Designing a nanobody against a Microbacterium DUF1871 protein

The target is a DUF1871 domain-containing protein from Microbacterium: MQTSSPPRSLSPAALRVRAILWEWDPIGVRDIGDGWPDDEYDDLIIPILEALASGPALDELAADLRTVIEVDYGLPSPDGCHDVAALLLRLGD

The starting nanobody, numbered sequentially along its chain, is: QLQLVESGGGLVQAGGSMRLSCAASRNISLHISGWHRQAPGKQRELVAKIGVKGTDYADSVKGRFTISRDNTKNTVYLQMNSLKVEDTAVYYCAAYDYSSREYYWGQGTQVTVSS

Predicted structure:
Amino acid sequence: MQTSSPPRSLSPAALRVRAILWEWDPIGVRDIGDGWPDDEYDDLIIPILEALASGPALDELAADLRTVIEVDYGLPSPDGCHDVAALLLRLGD
Amino acid sequence: QLQLVESGGGLVQAGGSMRLSCAASRNISLHISGWHRQAPGKQRELVAKIGVKGTDYADSVKGRFTISRDNTKNTVYLQMNSLKVEDTAVYYCAAYDYSSREYYWGQGTQVTVSS
């Protein structure tokens, strides 16, 4: 049954993206308690790495991060998109 | 701004297959994007959409059409199999930009399914 893929090890870049997303926590899952999985944002990892590969401007990436949270996750506009975009862009340094 | 250009339309016999492409002028991996269609005398309708959380399809195309995208090429695809005459329409690529709260649309590509 293929309701989810078997786990694969994340690349170092993907692990850094995951850590940035977990710290950002635009859904607010850390406030819910210790039982919430730290992989809640893993669906964003590959799309973010693909966006970063395109060489986006800071403001462009920040707007795209806001868009995905508001539209795909159906949540209010998150704080911190600009700061998160800046951290993500530095991964390509 | 974001520009979308469709390609791949044309004439196809019923039962055939066709693949539409939509090239975006910049990366859209974090956007909801998709395909709509408008048959003569009908309102524009959603055919398929794709976002970070998954895909969704109109009931009339489910099982026959597949949306996908290649984010390294900034391209969204619609694979249309088992085509029917009622699939005849102009197909429009769309991507949603939440900061402007607008859809960006392509110019459309004609798909004609002949019996």

All structures and binding effects here are computed predictions, not measurements.

Q: The starting binder has no reliable predicted position on the target, so its Ile32 has no assignable partners. What does Ile32Val do?

A: It is expected to help, and the variant becomes the baseline. Val32, in the CDR1 loop, rests against the target's Val71. The smaller branched side chain may fit this hydrophobic spot more easily.

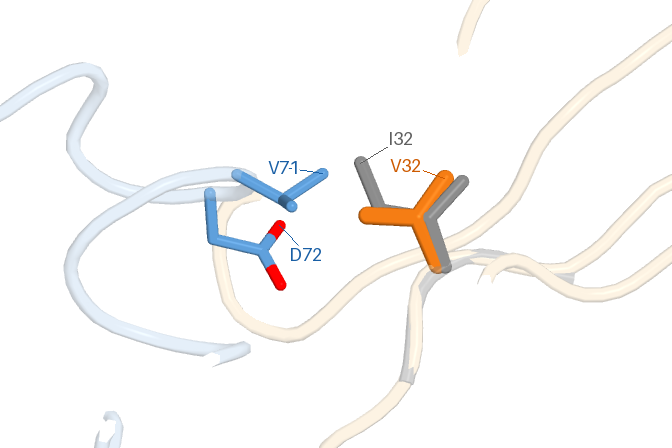
Ile32Val, with the old side chain in gray, the new one in orange, and target residues Val71 and Asp72 in blue. The close-ups each come from a single predicted structure, whose polar contacts are dashed; some don't hold up in repeat predictions, and the text doesn't count them.

Q: Ser29 in CDR1 touches the target's Pro47 and hydrogen-bonds to its backbone. How does Ser29Thr fare?

A: It scores far below the baseline, and the binder's placement becomes uncertain. Threonine keeps the hydroxyl, so its added methyl may crowd the target helix.

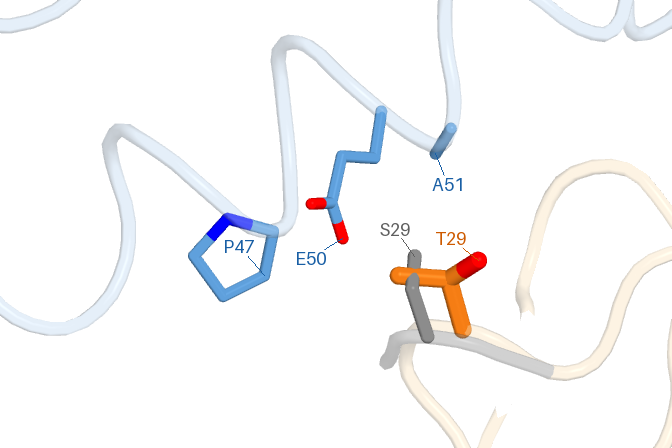
Ser29Thr beside target residues Pro47, Glu50 and Ala51.

Q: His31 in CDR1 only grazes the target's Asp64 and Asp72. What about His31Arg?

A: The predicted effect is neutral, so histidine stays. Arg31 forms salt bridges with target Glu60 and Asp64, and binder Arg101 gains one with Glu70. However, binder Arg26 loses its bridge to Asp64, and Val52 leaves target Val68. The gains and losses plausibly cancel.

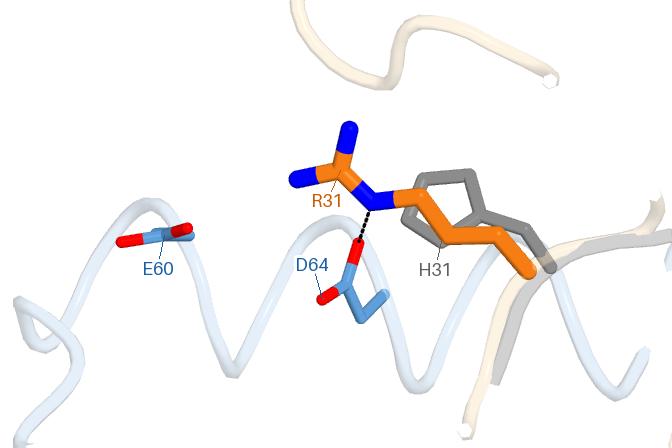
His31Arg with target residues Glu60 and Asp64.

Q: Asn27 in CDR1 lies against the target's Ala51 and Ser54. What follows from Asn27Leu?

A: The change is expected to hurt badly, leaving no dependable model of the complex. Leucine is similar in size, which suggests that the polar amide or asparagine's backbone preferences matter.

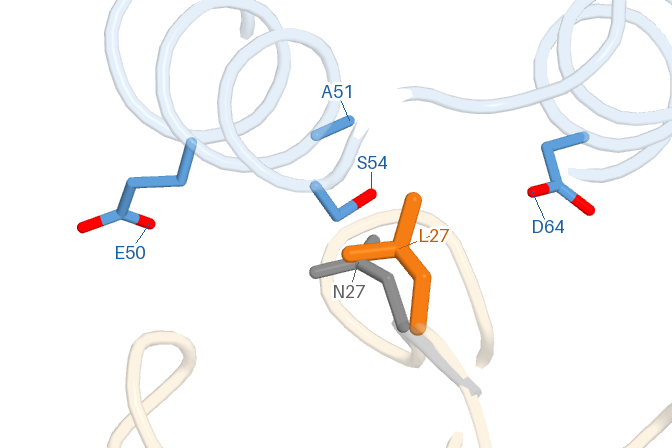
Asn27Leu near target residues Glu50, Ala51, Ser54 and Asp64.

Q: Gly51 in CDR2 just brushes the target's Asp72. How does Gly51Lys compare?

A: It scores far lower, with no clear docking arrangement. Despite the nearby acid, the loop may need glycine's small size or flexibility.

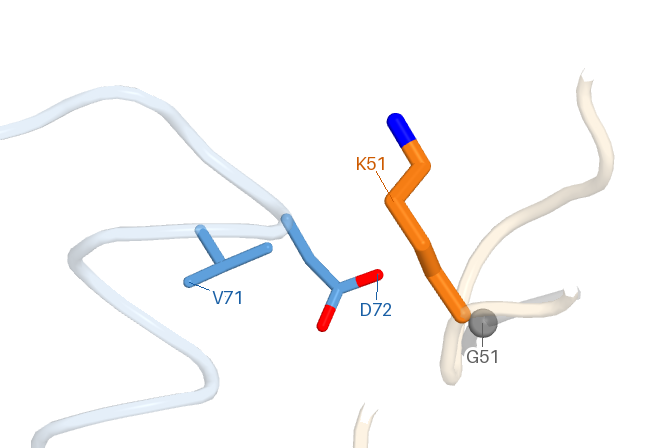
Gly51Lys beside target residues Val71 and Asp72.

Q: Return to the binder's Ser29, hydrogen-bonded to the backbone of target Pro47. What does Ser29His do?

A: The predicted effect is strongly negative, and the binder cannot be placed reliably. Together with threonine, this suggests room for only a small side chain.

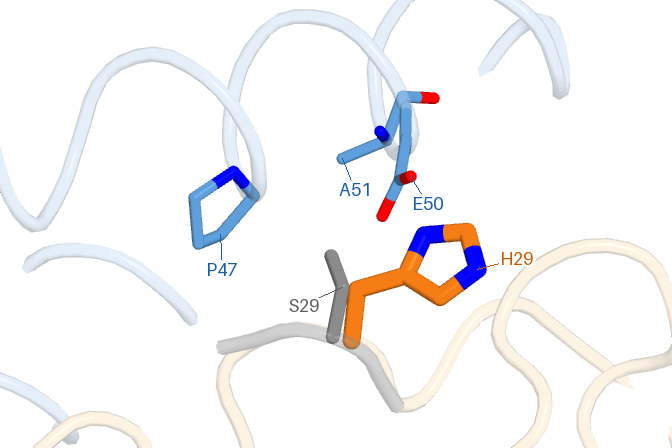
Ser29His with target residues Pro47, Glu50 and Ala51.

Q: Leu30 in CDR1 nestles among the target's Pro47, Ile48, Asp64 and Val68. What happens with Leu30Tyr?

A: It scores far below the baseline and yields no trustworthy binding geometry. This space between helices probably suits a compact aliphatic group better than a long, hydroxyl-tipped ring.

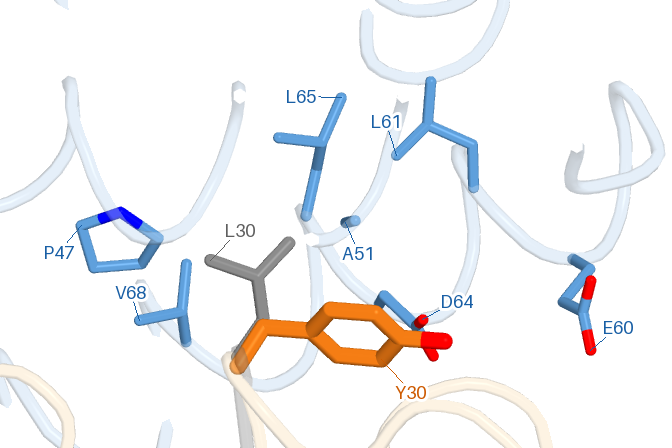
Leu30Tyr laid onto the earlier design's pose, with target residues Pro47, Ala51, Glu60, Leu61, Asp64, Leu65 and Val68.

Q: The binder's His31 still has only glancing contact with target Asp64 and Asp72. How does His31Ser turn out?

A: It is expected to hurt, and the docking becomes doubtful. Histidine's faint contacts do not explain this, though its bulk may support the loop.

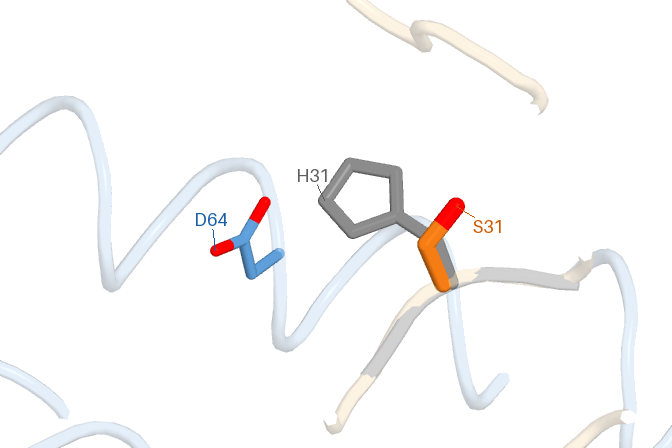
His31Ser near target residue Asp64.

Q: Consider the binder's Asn27 again, against target Ala51 and Ser54. What about Asn27Ser?

A: This trial scores far lower, without a convincing complex. Since both leucine and serine fall short, neither size nor polarity alone seems sufficient. Asparagine's particular geometry may shape CDR1.

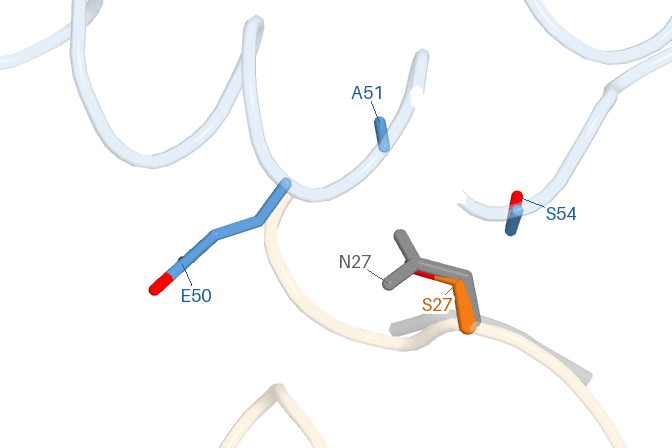
Asn27Ser beside target residues Glu50, Ala51 and Ser54.

Q: Ser100 in CDR3 has no lasting contact with the target. What does Ser100Leu do?

A: It scores about level with the baseline, and serine stays. Leucine finds no consistent partner either, presumably because the position lies outside the interface.

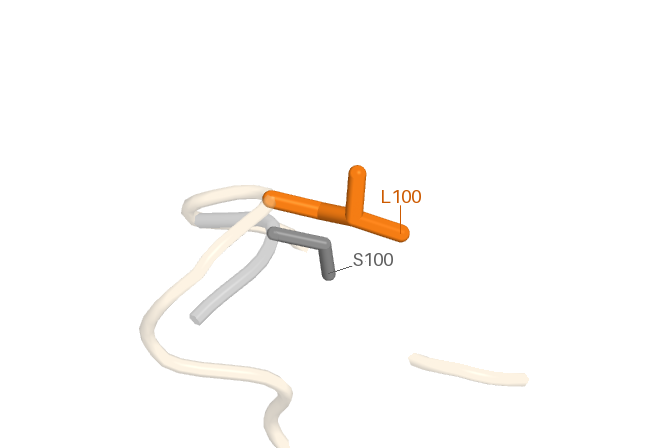
Ser100Leu, with no target residue close enough to draw.

Q: Arg26 in CDR1 lies along the target's Glu60 and forms salt bridges with it and Asp64. How does Arg26His fare?

A: The predicted effect is large and negative, leaving the binder's position unresolved. Histidine, shorter and mostly uncharged, probably cannot span these acids.

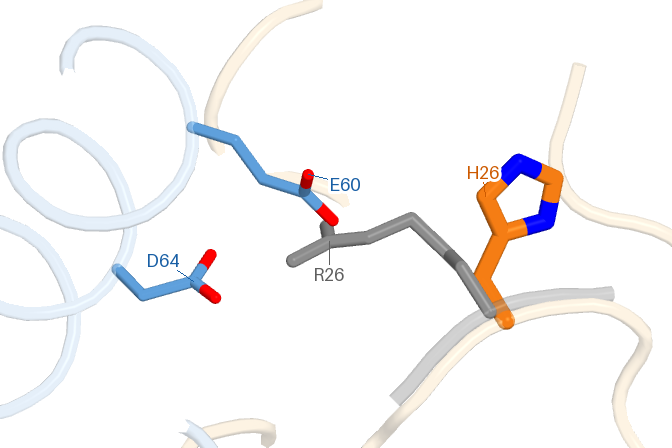
Arg26His with target residues Glu60 and Asp64.

Q: Tyr98 in CDR3 leans on the target's Arg66, Thr67 and Glu70, and its backbone hydrogen-bonds to Thr67. What follows from Tyr98Ser?

A: It scores far above the baseline and is carried forward. Ser98 touches target Ala63 and Asp64, hydrogen-bonds to Asp64 and Thr67, and bonds through its backbone to Arg66. Binder Ser29 gains a hydrogen bond to the backbone of target Ala51.

In exchange, binder Val52 leaves target Asp43, Lys53 loses its backbone bond to target Asp72, and Arg101 approaches the target's like-charged Arg66. The small serine probably lets CDR3 settle against the helix, forming hydrogen bonds that outweigh these costs.

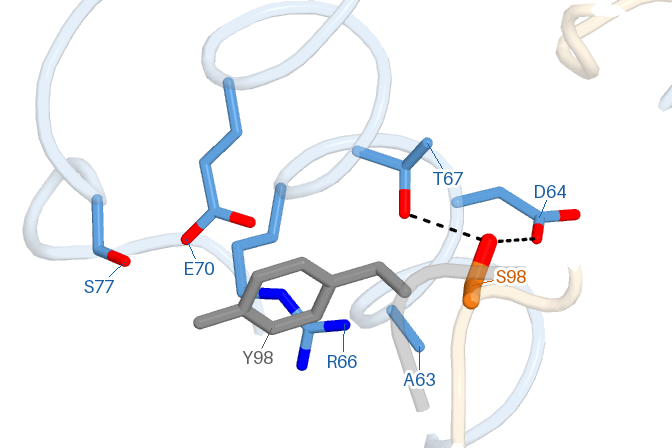
Tyr98Ser among target residues Ala63, Asp64, Arg66, Thr67, Glu70 and Ser77.

Q: In this baseline, the binder's His31 hydrogen-bonds to target Asp64. What does His31Leu do?

A: The predicted effect is positive, and the change joins the baseline. Leu31 fits against target Asp64 and Thr67, while binder Lys53 loses contact with Asp72. Even polar residues offer carbon surfaces, and covering these may be worth more than the hydrogen bond.

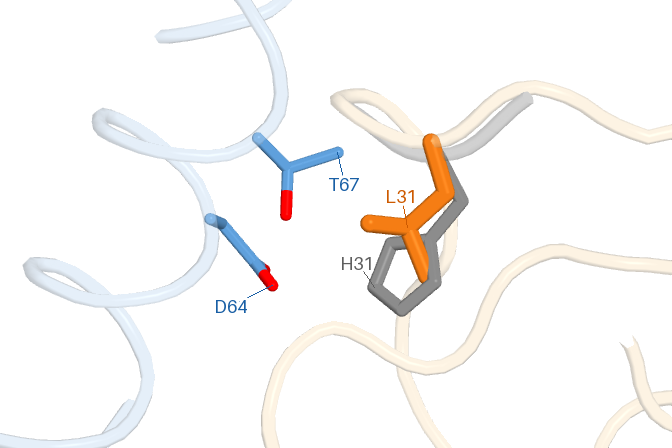
His31Leu beside target residues Asp64 and Thr67.

Q: Tyr96 in CDR3 rests on the target's Thr67 and Val71. How does Tyr96Thr compare?

A: It scores below the baseline. Thr96 keeps only Val71, CDR2 contacts rearrange, and binder Ser29 and Leu30 lose target Ala51. The ring's reach probably helps seat the binder.

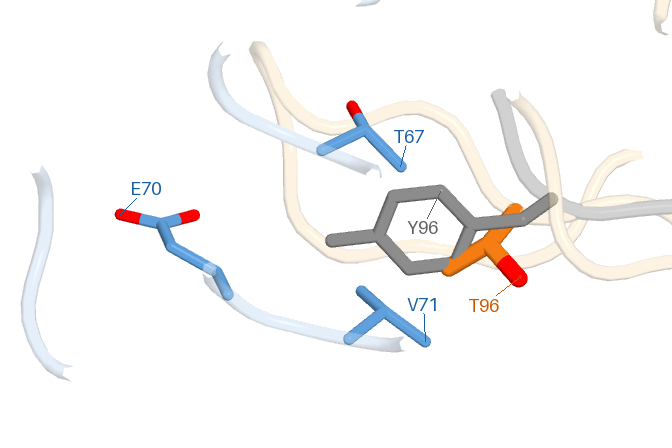
Tyr96Thr with target residues Thr67, Glu70 and Val71.

Q: Arg101 in CDR3 touches the target's like-charged Arg66, forms a salt bridge with Glu70 and hydrogen-bonds to Ser77. What about Arg101Trp?

A: It is expected to hurt greatly. Trp101 has no stable partner, and although binder Ser98 gains contact with target Thr67, Tyr96 loses it. Arginine's polar bonds apparently outweigh any repulsion from Arg66.

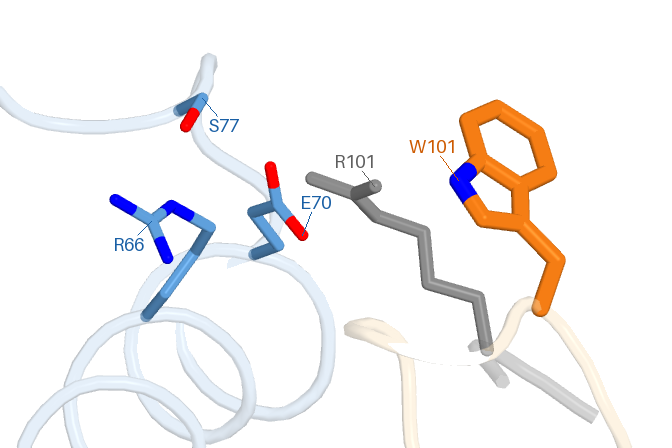
Arg101Trp near target residues Arg66, Glu70 and Ser77.

Q: The binder's Leu31 sits against target Asp64 and Thr67. What happens with Leu31Ala?

A: The variant scores far below the baseline. Ala31 makes no lasting contact, binder Arg26 loses its bridge to target Asp64, and Tyr96 leaves target Val71. With serine also unfavorable and arginine matching histidine, the position seems to need bulk, preferably nonpolar.

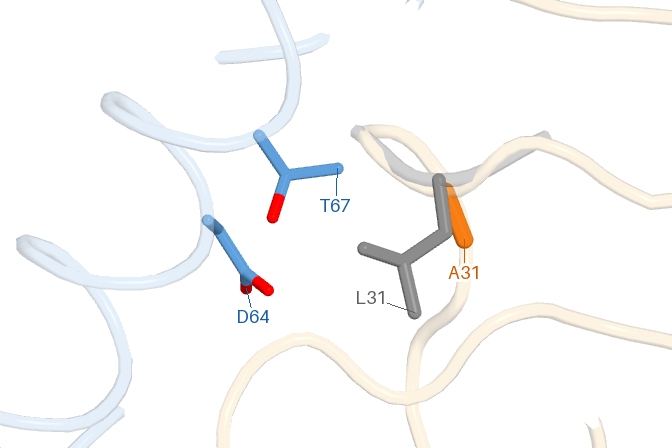
Leu31Ala with target residues Asp64 and Thr67.

Q: The binder's Arg101 still meets target Arg66, Glu70 and Ser77. How does Arg101Tyr turn out?

A: The predicted effect is strongly negative. Tyr101 holds none of these partners, and although CDR2 gains contacts, CDR1 loses some with target Ala51 and Asp64. Both aromatic replacements point to a need for a long, positive side chain.

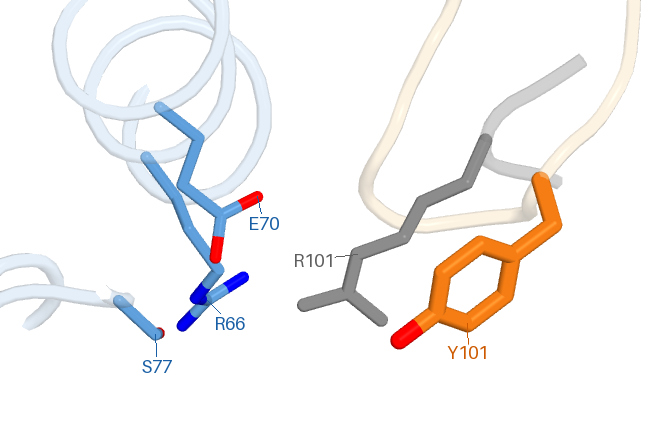
Arg101Tyr beside target residues Arg66, Glu70 and Ser77.

The best design carries His31Leu/Ile32Val/Tyr98Ser, scores far above the start and has a confidently predicted interface.

Its sequence is: QLQLVESGGGLVQAGGSMRLSCAASRNISLLVSGWHRQAPGKQRELVAKIGVKGTDYADSVKGRFTISRDNTKNTVYLQMNSLKVEDTAVYYCAAYDSSSREYYWGQGTQVTVSS

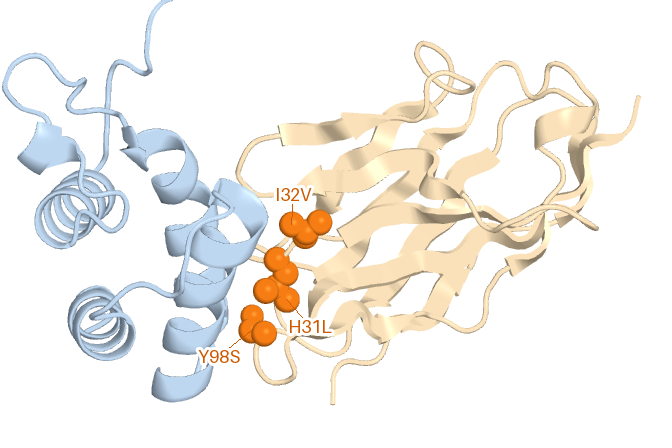
The final complex, with the target pale blue, the binder pale orange, and side chains that differ from the start as orange spheres.

Against this largely helical, acidic site, the predictions favor a binder with a nonpolar center and positive charges around it. Leu30, Leu31, Val32, Val52 and Tyr96 cover the target surface around Pro47, Thr67, Val68 and Val71. Binder Arg26 pairs with target Glu60 and Asp64, Arg101 with Glu70, and Lys53 with Asp43, although Lys53 and Val52 are untested by substitution.

Close to the helices, the predictions favor small hydrogen-bonding serines at binder positions 29 and 98, along with asparagine at 27 and glycine at 51, while position 100 seems indifferent. They disfavor added bulk at 29, 30 and 51, small side chains at 31 and 96, and rings in place of the arginines at 26 and 101.